The target is a VOC domain-containing protein from Bacillales.

Target sequence: MNEQTAEANPMRSESARRKEGFGLTFQVRLVSDLAKSQEYYRDILGCKVDEWGHAERGGMIVILQQAASPEDVRPNAPSQKRPDYPTEWEGPDYGWDTFIHVNWNELELLVEEVRLNGGNIAIEPFLGTHGNWEFKNAYIKDPDGYTLVLGAMRESLR

Starting minibinder: GSAGGAWEALRIGDEEIWVPADDPHYRMFKAIQEFIEEHPEEVSEEARRLYEEVKDLYRRAKERGPVVLTPEERRELKRLLLELKRELMRSR

Predicted structure:
Amino acid sequence: MNEQTAEANPMRSESARRKEGFGLTFQVRLVSDLAKSQEYYRDILGCKVDEWGHAERGGMIVILQQAASPEDVRPNAPSQKRPDYPTEWEGPDYGWDTFIHVNWNELELLVEEVRLNGGNIAIEPFLGTHGNWEFKNAYIKDPDGYTLVLGAMRESLR
Amino acid sequence: GSAGGAWEALRIGDEEIWVPADDPHYRMFKAIQEFIEEHPEEVSEEARRLYEEVKDLYRRAKERGPVVLTPEERRELKRLLLELKRELMRSR
């Protein structure tokens, strides 16, 4: 029995080669403990994770890289609300590090999946408006405190 | 969470099965039941089969009074719930 263990790097996927102009964009994330982060993304977030630290699920691709020093691990600060933004939502107390678009009808199932896998949901799904759009978001923290936002939007019927 | 220590009745057919309200398996199954109720036309034959398997697992775990799943039941239930979710979310 011949076993071929040739591993395809996700960044060289056939799909990525076919895109015009810029190809797929990957998030690169410095982490304090690569093995721990690989385990989290694999076991809690349900990603396919390789030995290089590439974590992938659907359209989300994150490259996890070991930080040289702990001070290099820096989640985003909260953004400033724009003065001309037509919303009643005041924003979260912390920044967004990854926004993961999900289907409107799947958000709650994904949140419960993460919870079932042992993840902590930092903010439960909440609804809001943004102009003529409705949104719902839930926030998950990863091992270094990066905020992963699961978000869905749909056009308001009104 | 804030729901810790409370019990809820999980309805399966005409049966009520008492489970901890904050049990992640129960929460996932409840979310699946709600999805199926809202999207009955999107439930494939395989998803229906898996849904019945989950219901059967809960029926077998049922005891007089409240039910706390064994570790083996939790592992099997987790496998079934995640597979069922994947089937429900698969494009038709």

Every complex described here is a computer model, and every binding outcome is a prediction drawn from those models rather than a measurement.

## Step 1: Pro24 and Phe35

The first mutations are Pro24→Ile and Phe35→Tyr, both in the binder's first helix. Pro24 rests against the target's Leu116, and Phe35 against its Leu109.

The variant is predicted to bind far more weakly than the starting design, and it has no reliable placement on the target. Losing proline may alter the local backbone, while tyrosine brings a polar hydroxyl to a greasy contact. Either could be responsible.

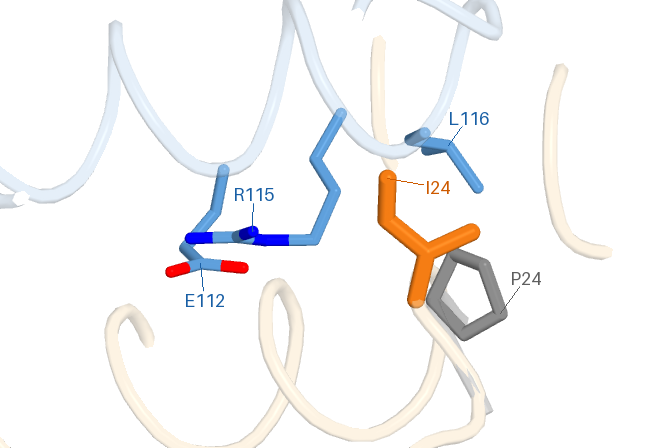
Pro24→Ile, overlaid on the earlier pose near target Glu112, Arg115 and Leu116, with the old side chain gray, the new one orange and target residues blue. Throughout, dashed lines are the polar contacts of just the one model drawn; a bond that most other predictions lack is treated as absent in the text.

## Step 2: Glu42 and Glu63

Glu42→Arg reverses a charge in a binder loop, and Glu63→Ala removes one from the second helix. Neither glutamate has a lasting contact with the target.

This version ranks better and becomes the working design. Arg42 forms a salt bridge with the target's Glu106, which the binder's Lys85 gives up, and Phe35 now also reaches target Asn105. Ala63 stays out of the interface. The new charge pair is the likeliest explanation, though both mutations make the binder less negative toward an acidic surface.

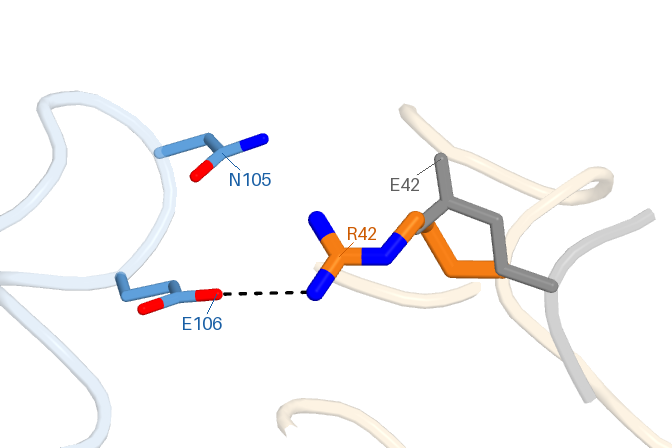
Glu42→Arg beside the target's Asn105 and Glu106.

## Step 3: Met28, Ala31 and Phe35

Met28→Phe, Ala31→Lys and Phe35→Leu all fall along the first helix. On the target, Met28 lies across Glu112, Glu113 and Leu116, Ala31 grazes Leu109 and Glu112, and Phe35 covers Asn105 and Leu109.

The result is expected to be a much weaker binder. Phe28 adds a contact with Leu109 and Lys31 reaches target Glu108, but Leu35 loses its hold, and the Arg42 salt bridge disappears. Extra contacts in the middle of the helix may come at the cost of a good fit near its end.

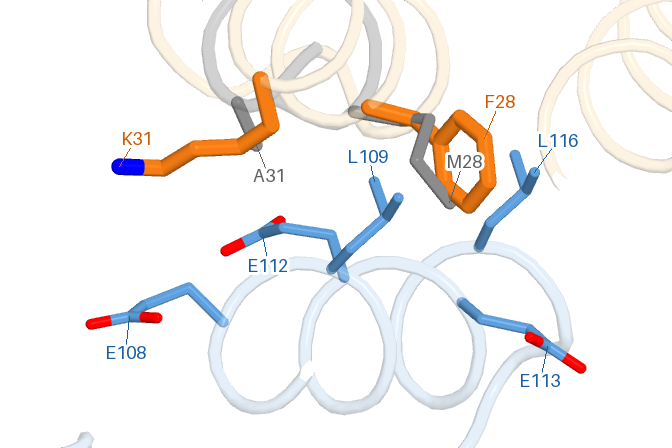
Met28→Phe and Ala31→Lys with target Glu108, Leu109, Glu112, Glu113 and Leu116.

## Step 4: Met28 and Met89

Here Met28→Phe is paired with Met89→Asn in the third helix. Met28 spans the target's Glu112, Glu113 and Leu116, while Met89 leans on its Glu106 and Leu110.

The pair ranks far worse than the working design. Phe28 keeps the same partners, but Asn89 only brushes Glu106. The binder also loses the Arg42 salt bridge and Leu81's contact with Leu116. A short polar side chain is probably a poor cover for Leu110, although the rigid ring at 28 may share the blame.

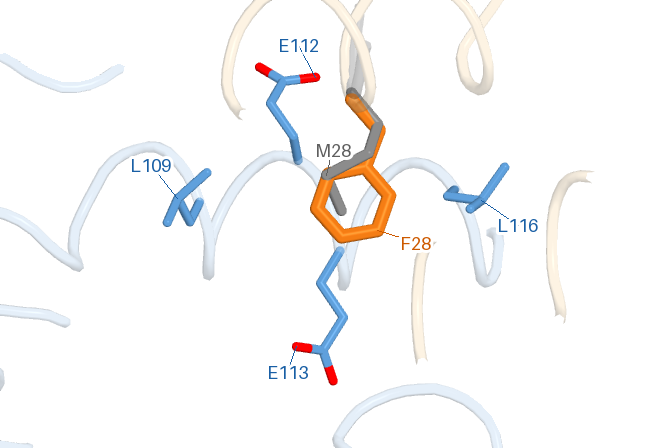
Met28→Phe among target Leu109, Glu112, Glu113 and Leu116.

## Step 5: Met28, Arg42 and Lys78

This step combines Met28→Arg, Arg42→His and Lys78→Arg. Met28 sits over Glu112, Glu113 and Leu116, and Arg42 pairs with Glu106. Lys78, in the third helix, lies along Leu116 and hydrogen bonds to the target's Asn117.

Predicted binding is far weaker, and no convincing complex emerges. Histidine is shorter than arginine and mostly uncharged, so it is unlikely to preserve the salt bridge. Arginine at 28 might seem suited to the nearby glutamates, but it would also crowd a charge against Leu116.

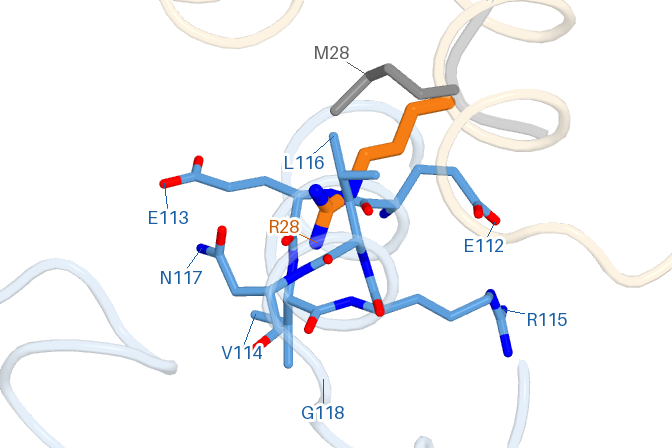
Met28→Arg, superimposed on the earlier pose beside the target stretch from Glu112 to Gly118.

## Step 6: Phe35 and Leu82

Phe35→Trp and Leu82→Trp enlarge a side chain on each contacting helix. Phe35 meets the target's Asn105 and Leu109, and Leu82 meets its Glu113 and Leu116.

The double mutant is expected to be a far weaker binder, and its position on the target is uncertain. The two bulky rings may be more than the interface can hold, though the effect of each is unknown.

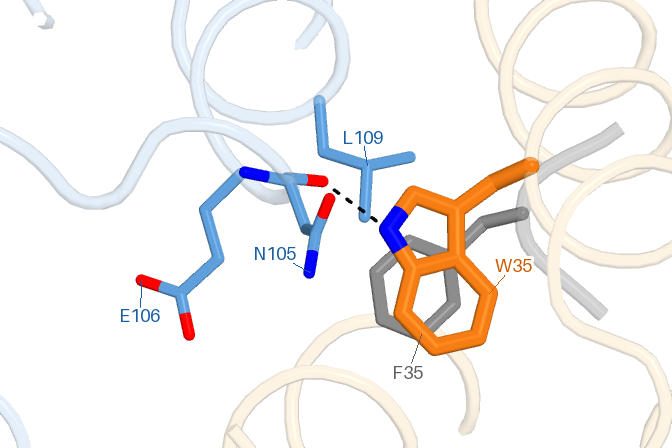
Phe35→Trp near target Asn105, Glu106 and Leu109.

## Step 7: His39, Leu82 and Lys85

The mutations are His39→Asn in the loop, with Leu82→Met and Lys85→Ser in the third helix. His39 touches target Asn105, and Leu82 touches Glu113 and Leu116. Lys85 lies against Leu109 and forms a salt bridge with Glu113, but it is also close to the target's positively charged Arg57.

This design is predicted to bind more tightly, and all three mutations carry forward into the working design. Asn39 adds a hydrogen bond to Asn105, Met82 retains Glu113, and Ser85 only skims Leu109. The binder's Arg86 now supplies a salt bridge to Glu113, itself near Arg57. Less crowding of positive charge could explain the gain, as could the hydrogen bond.

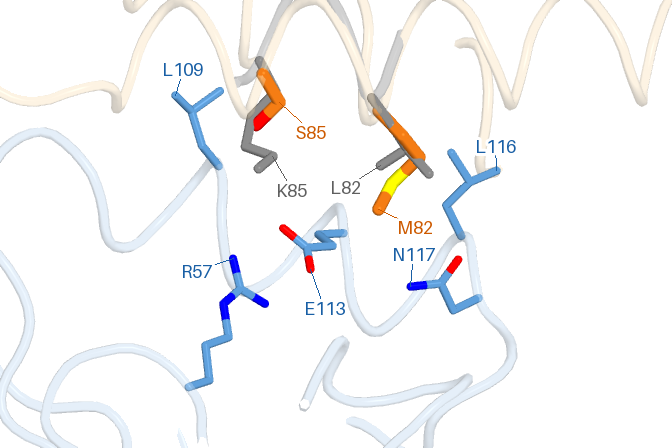
Leu82→Met and Lys85→Ser with target Arg57, Leu109, Glu113, Leu116 and Asn117.

## Step 8: Phe35, Asn39 and Met89

Next come Phe35→Asn, Asn39→Asp and Met89→Trp. In the working design, Phe35 covers the target's Asn105, Glu106 and Leu109, Asn39 bonds to Asn105, and Met89 contacts Glu106, Leu109 and Leu110.

The variant ranks worse. Trp89 keeps methionine's partners and adds a hydrogen bond to Glu113. However, Asn35 holds only Leu109, Asp39 loses contact, and Arg42 parts from Glu106. The damage seems to center on Asn105 and Glu106, where a ring is missing and a new negative charge may be repelled.

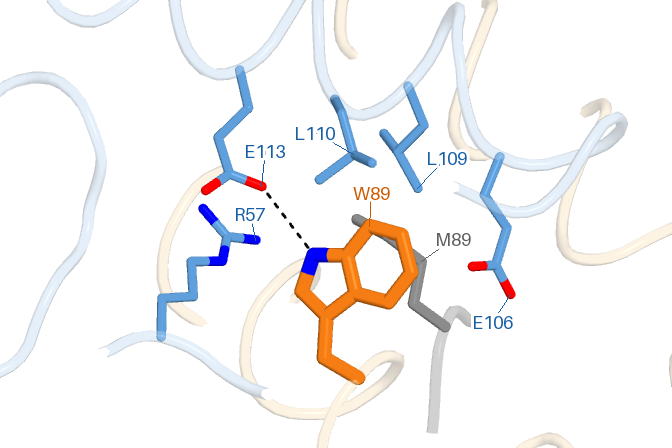
Met89→Trp with target Arg57, Glu106, Leu109, Leu110 and Glu113.

## Step 9: Met28 and Asn39

Met28→Leu changes the residue over Glu112, Glu113 and Leu116. Asn39→Phe replaces the hydrogen-bonding partner of target Asn105.

Predicted binding is about the same, and the working design stays as it is. Leu28 touches only Glu112, and Phe39 rests on Asn105 without a hydrogen bond. Unless the effects cancel, that bond is dispensable and position 28 can accept another aliphatic side chain of similar size.

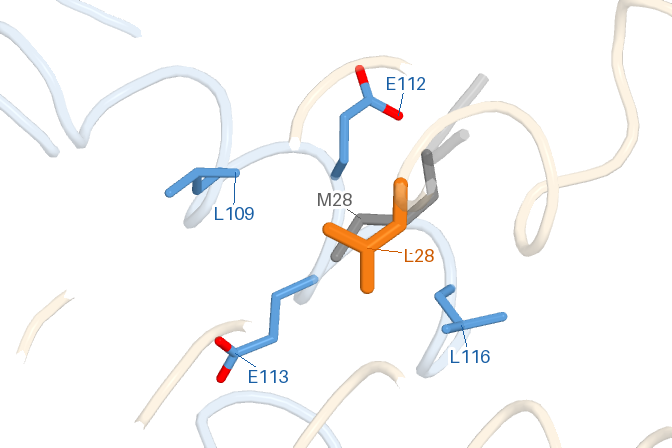
Met28→Leu near target Leu109, Glu112, Glu113 and Leu116.

## Step 10: Ile32, Met82 and Met89

This variant carries Ile32→Val, Met82→Tyr and Met89→Gly. Ile32, in the first helix, presses against the target's Leu109. Met82 touches Glu113, and Met89 spans Glu106, Leu109 and Leu110.

It is predicted to bind much more weakly, with no dependable docking arrangement. Valine trims one contact with Leu109, while glycine removes another outright and tends to loosen helices. Together they probably leave the target's leucines poorly covered.

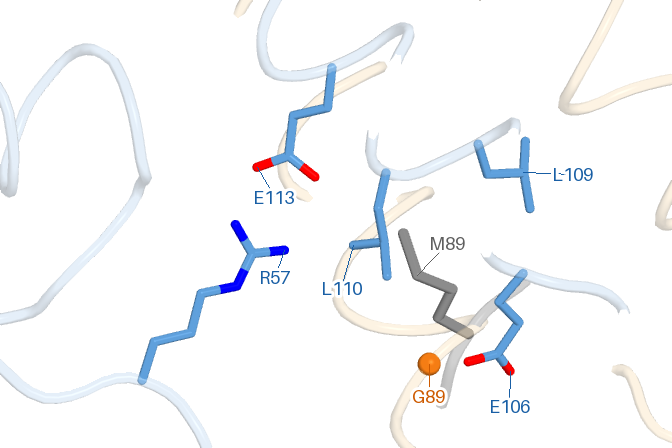
Met89→Gly with target Arg57, Glu106, Leu109, Leu110 and Glu113.

## Step 11: Ile32, Lys78 and Arg86

Ile32→Leu reshapes a contact with Leu109, and Lys78→Gly removes the side chain that meets Leu116 and Asn117. Arg86→Leu replaces the third-helix residue that pairs with Glu113 near Arg57.

The combination ranks far worse, and the model cannot settle on a binding position. Glycine and leucine cannot supply the original hydrogen bond and salt bridge, and glycine may also weaken the helix. The subtler change at 32 cannot be judged separately.

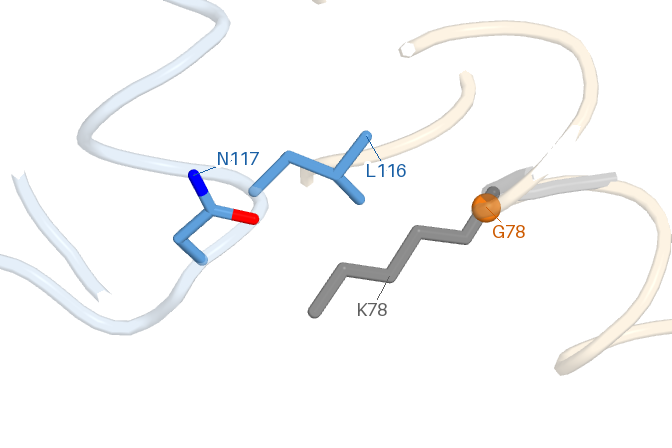
Lys78→Gly, laid over the earlier pose next to target Leu116 and Asn117.

## Step 12: Ala31 and Phe35

Ala31→Gly joins Phe35→Tyr in the first helix. Ala31 lightly touches the target's Glu108, Leu109 and Glu112, while Phe35 covers Asn105, Glu106 and Leu109.

A weaker binder is expected. Gly31 just grazes Leu109, and Tyr35 keeps Asn105 and Leu109 but loses Glu106. The hydroxyl may nudge the ring out of place, or glycine may make the helix less stable.

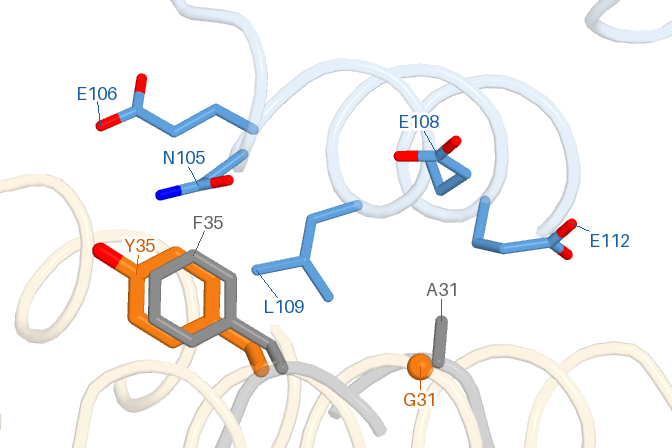
Phe35→Tyr and Ala31→Gly with target Asn105, Glu106, Glu108, Leu109 and Glu112.

## Step 13: Pro24, Met28 and Ile32

Pro24→Ile, Met28→Gln and Ile32→Phe run along one face of the first helix. Pro24 and Met28 share the target's Leu116, Met28 also meets Glu112 and Glu113, and Ile32 contacts Leu109.

This variant is predicted to bind far more weakly and lacks a trustworthy bound structure. Glutamine makes a nonpolar strip more polar, and the other mutations change its shape. That likely spoils the match to the two leucines.

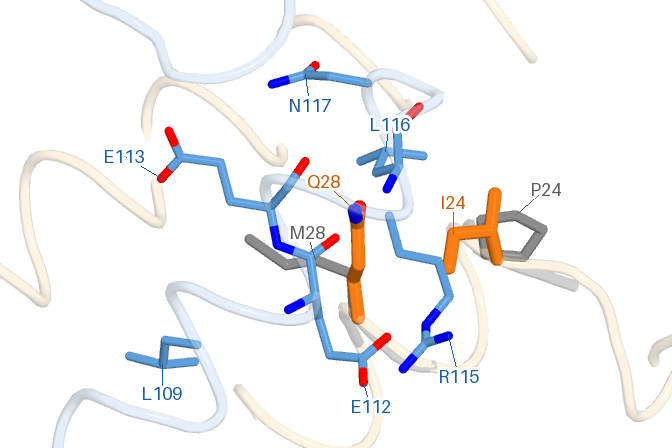
Met28→Gln and Pro24→Ile, overlaid on the earlier pose near target Leu109, Glu112, Glu113 and Leu116.

## Step 14: Phe35 and Arg86

Phe35→Thr shrinks the side chain over Asn105, Glu106 and Leu109. Arg86→Leu removes the charge that sits between the target's Glu113 and Arg57.

The design ranks worse. Thr35 reaches only Leu109, and Leu86 makes just a glancing contact with Arg57. The binder's loop also loses both the Asn39 hydrogen bond and the Arg42 salt bridge. As in steps 3 and 8, a smaller residue at 35 coincides with a loosened loop, suggesting that phenylalanine helps position it.

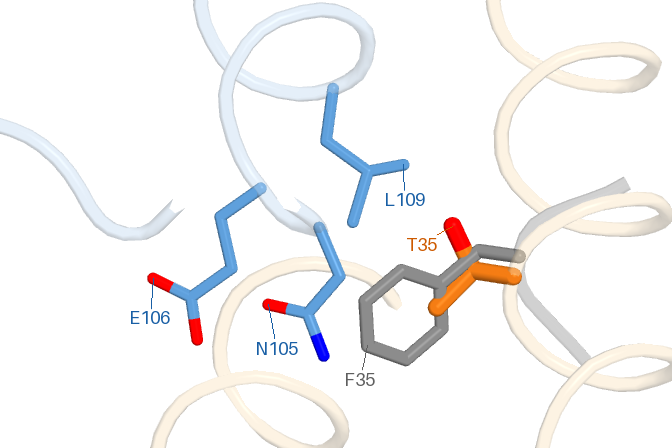
Phe35→Thr beside target Asn105, Glu106 and Leu109.

## Step 15: Ile32 and Arg86

The mutations here are Ile32→Asp and Arg86→Val. Ile32 is a nonpolar partner for target Leu109, and Arg86 forms the salt bridge to Glu113.

Binding is predicted to be far weaker, with no clear placement of the binder. Aspartate would put a negative charge against a leucine surrounded by glutamates, a likely source of trouble. Valine is also a poor helix former.

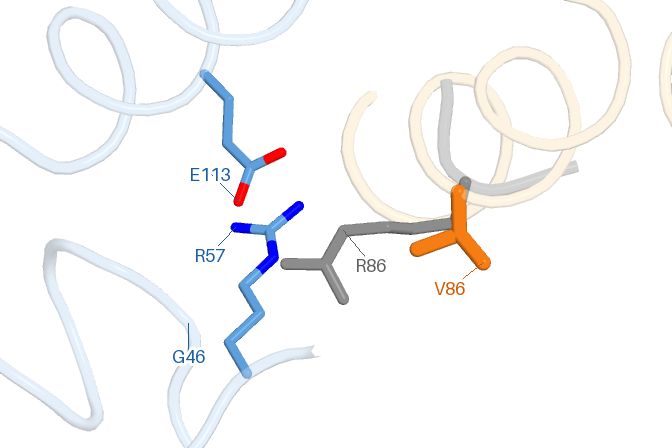
Arg86→Val, superimposed on the earlier pose with target Gly46, Arg57 and Glu113.

## Step 16: His25, Arg27 and Arg86

His25→Leu and Arg27→Phe, early in the first helix, accompany Arg86→Phe. His25 touches the target's Leu116. Arg27 lies along Glu112 and Arg115, pairing with the first despite the like charge of the second, and Arg86 pairs with Glu113.

This one is expected to be a weaker binder. Leu25 and Phe27 keep their neighbors, but Phe27 cannot form a salt bridge and Phe86 makes no lasting contact. Nonpolar surface appears to be a poor substitute for charge pairing here.

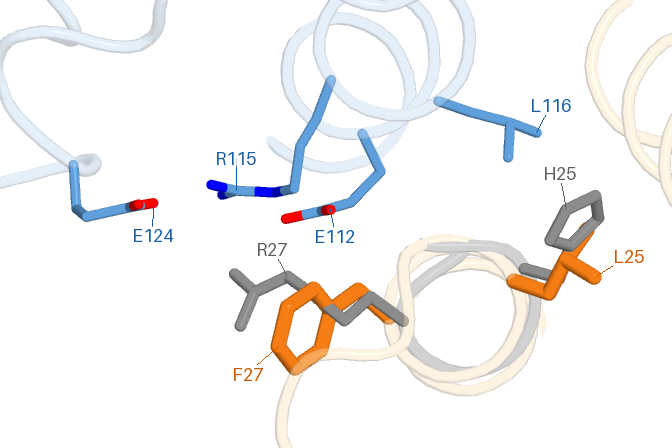
Arg27→Phe and His25→Leu with target Glu112, Arg115, Leu116 and Glu124.

## Step 17: His25 and Asn39

His25→Met and Asn39→Met alter opposite ends of the interface, where His25 meets target Leu116 and Asn39 hydrogen bonds to Asn105.

The variant ranks about level with the working design and is not carried forward. Met25 only brushes Leu116, and Met39 touches Asn105 without bonding to it. The binder's Glu38 picks up a hydrogen bond to Asn105 and Met82 reaches Leu116, while Lys78 loses its bond to Asn117. These exchanges may roughly balance.

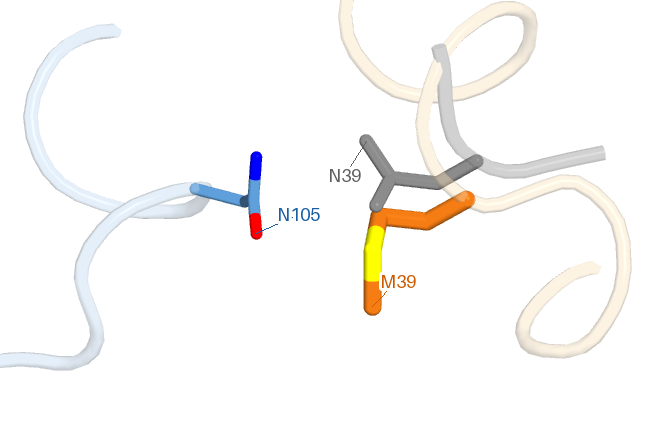
Asn39→Met next to the target's Asn105.

## Step 18: His25, Met82 and Arg86

This step brings together His25→Val, Met82→Tyr and Arg86→Asp. His25 contacts Leu116, Met82 contacts Glu113, and Arg86 pairs with Glu113 close to Arg57.

Predicted binding is essentially unchanged, so the working design stands. Val25 keeps Leu116, while Tyr82 reaches Leu116 and takes over the hydrogen bond to Asn117 from Lys78. Asp86 has no steady partner, but the binder's Arg92 gains a salt bridge with Glu106. Arg86 thus seems replaceable when other contacts compensate, and Tyr82 is unlikely to explain step 10 by itself.

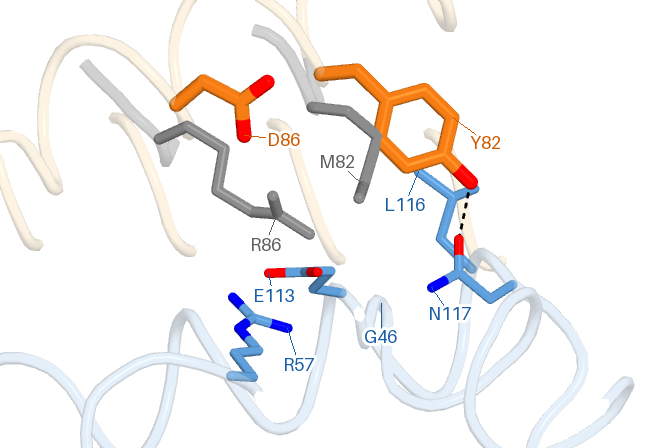
Met82→Tyr and Arg86→Asp with target Gly46, Arg57, Glu113, Leu116 and Asn117.

## What the target wants

The best design overall comes from step 7 and carries His39→Asn, Glu42→Arg, Glu63→Ala, Leu82→Met and Lys85→Ser. It is predicted to bind far more tightly than the starting design, with a confidently modeled interface.

Final sequence: GSAGGAWEALRIGDEEIWVPADDPHYRMFKAIQEFIEENPERVSEEARRLYEEVKDLYRRAKARGPVVLTPEERRELKRLLMELSRELMRSR

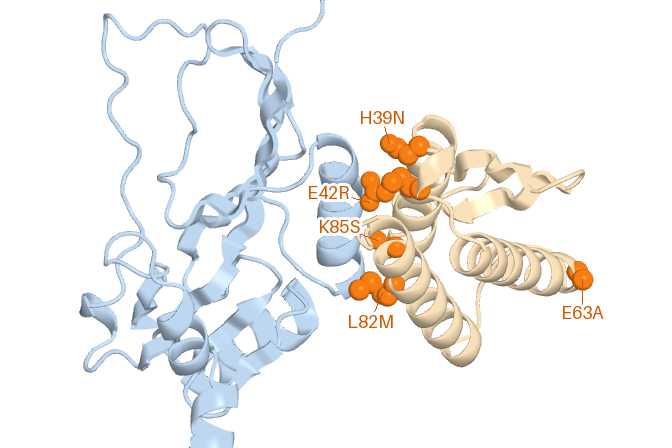
The final complex, with the target pale blue, the binder pale orange and the side chains that differ from the start as orange spheres.

Because the mutations came in groups, the lessons for single positions are inferences. The predictions favor well-fitted nonpolar side chains over the target's Leu109, Leu110 and Leu116. On the binder, that means Pro24, methionine or leucine at 28, Ile32, Phe35 and a sizable hydrophobic residue such as Met89. Every variant that replaces Ile32 or Phe35 ranks worse.

Around that core, the models favor Arg42 opposite target Glu106, Arg27 opposite Glu112, and a hydrogen bond donor such as Lys78 near Asn117. Arg86 serves Glu113, though less indispensably, and a small neutral residue at 85 may limit repulsion from Arg57. Positions 25, 39 and 82 appear more forgiving.

The predictions argue against polar or charged residues at 28 and 32, a ring at 28, glycine in the contacting helices, and trading the salt bridges for nonpolar bulk.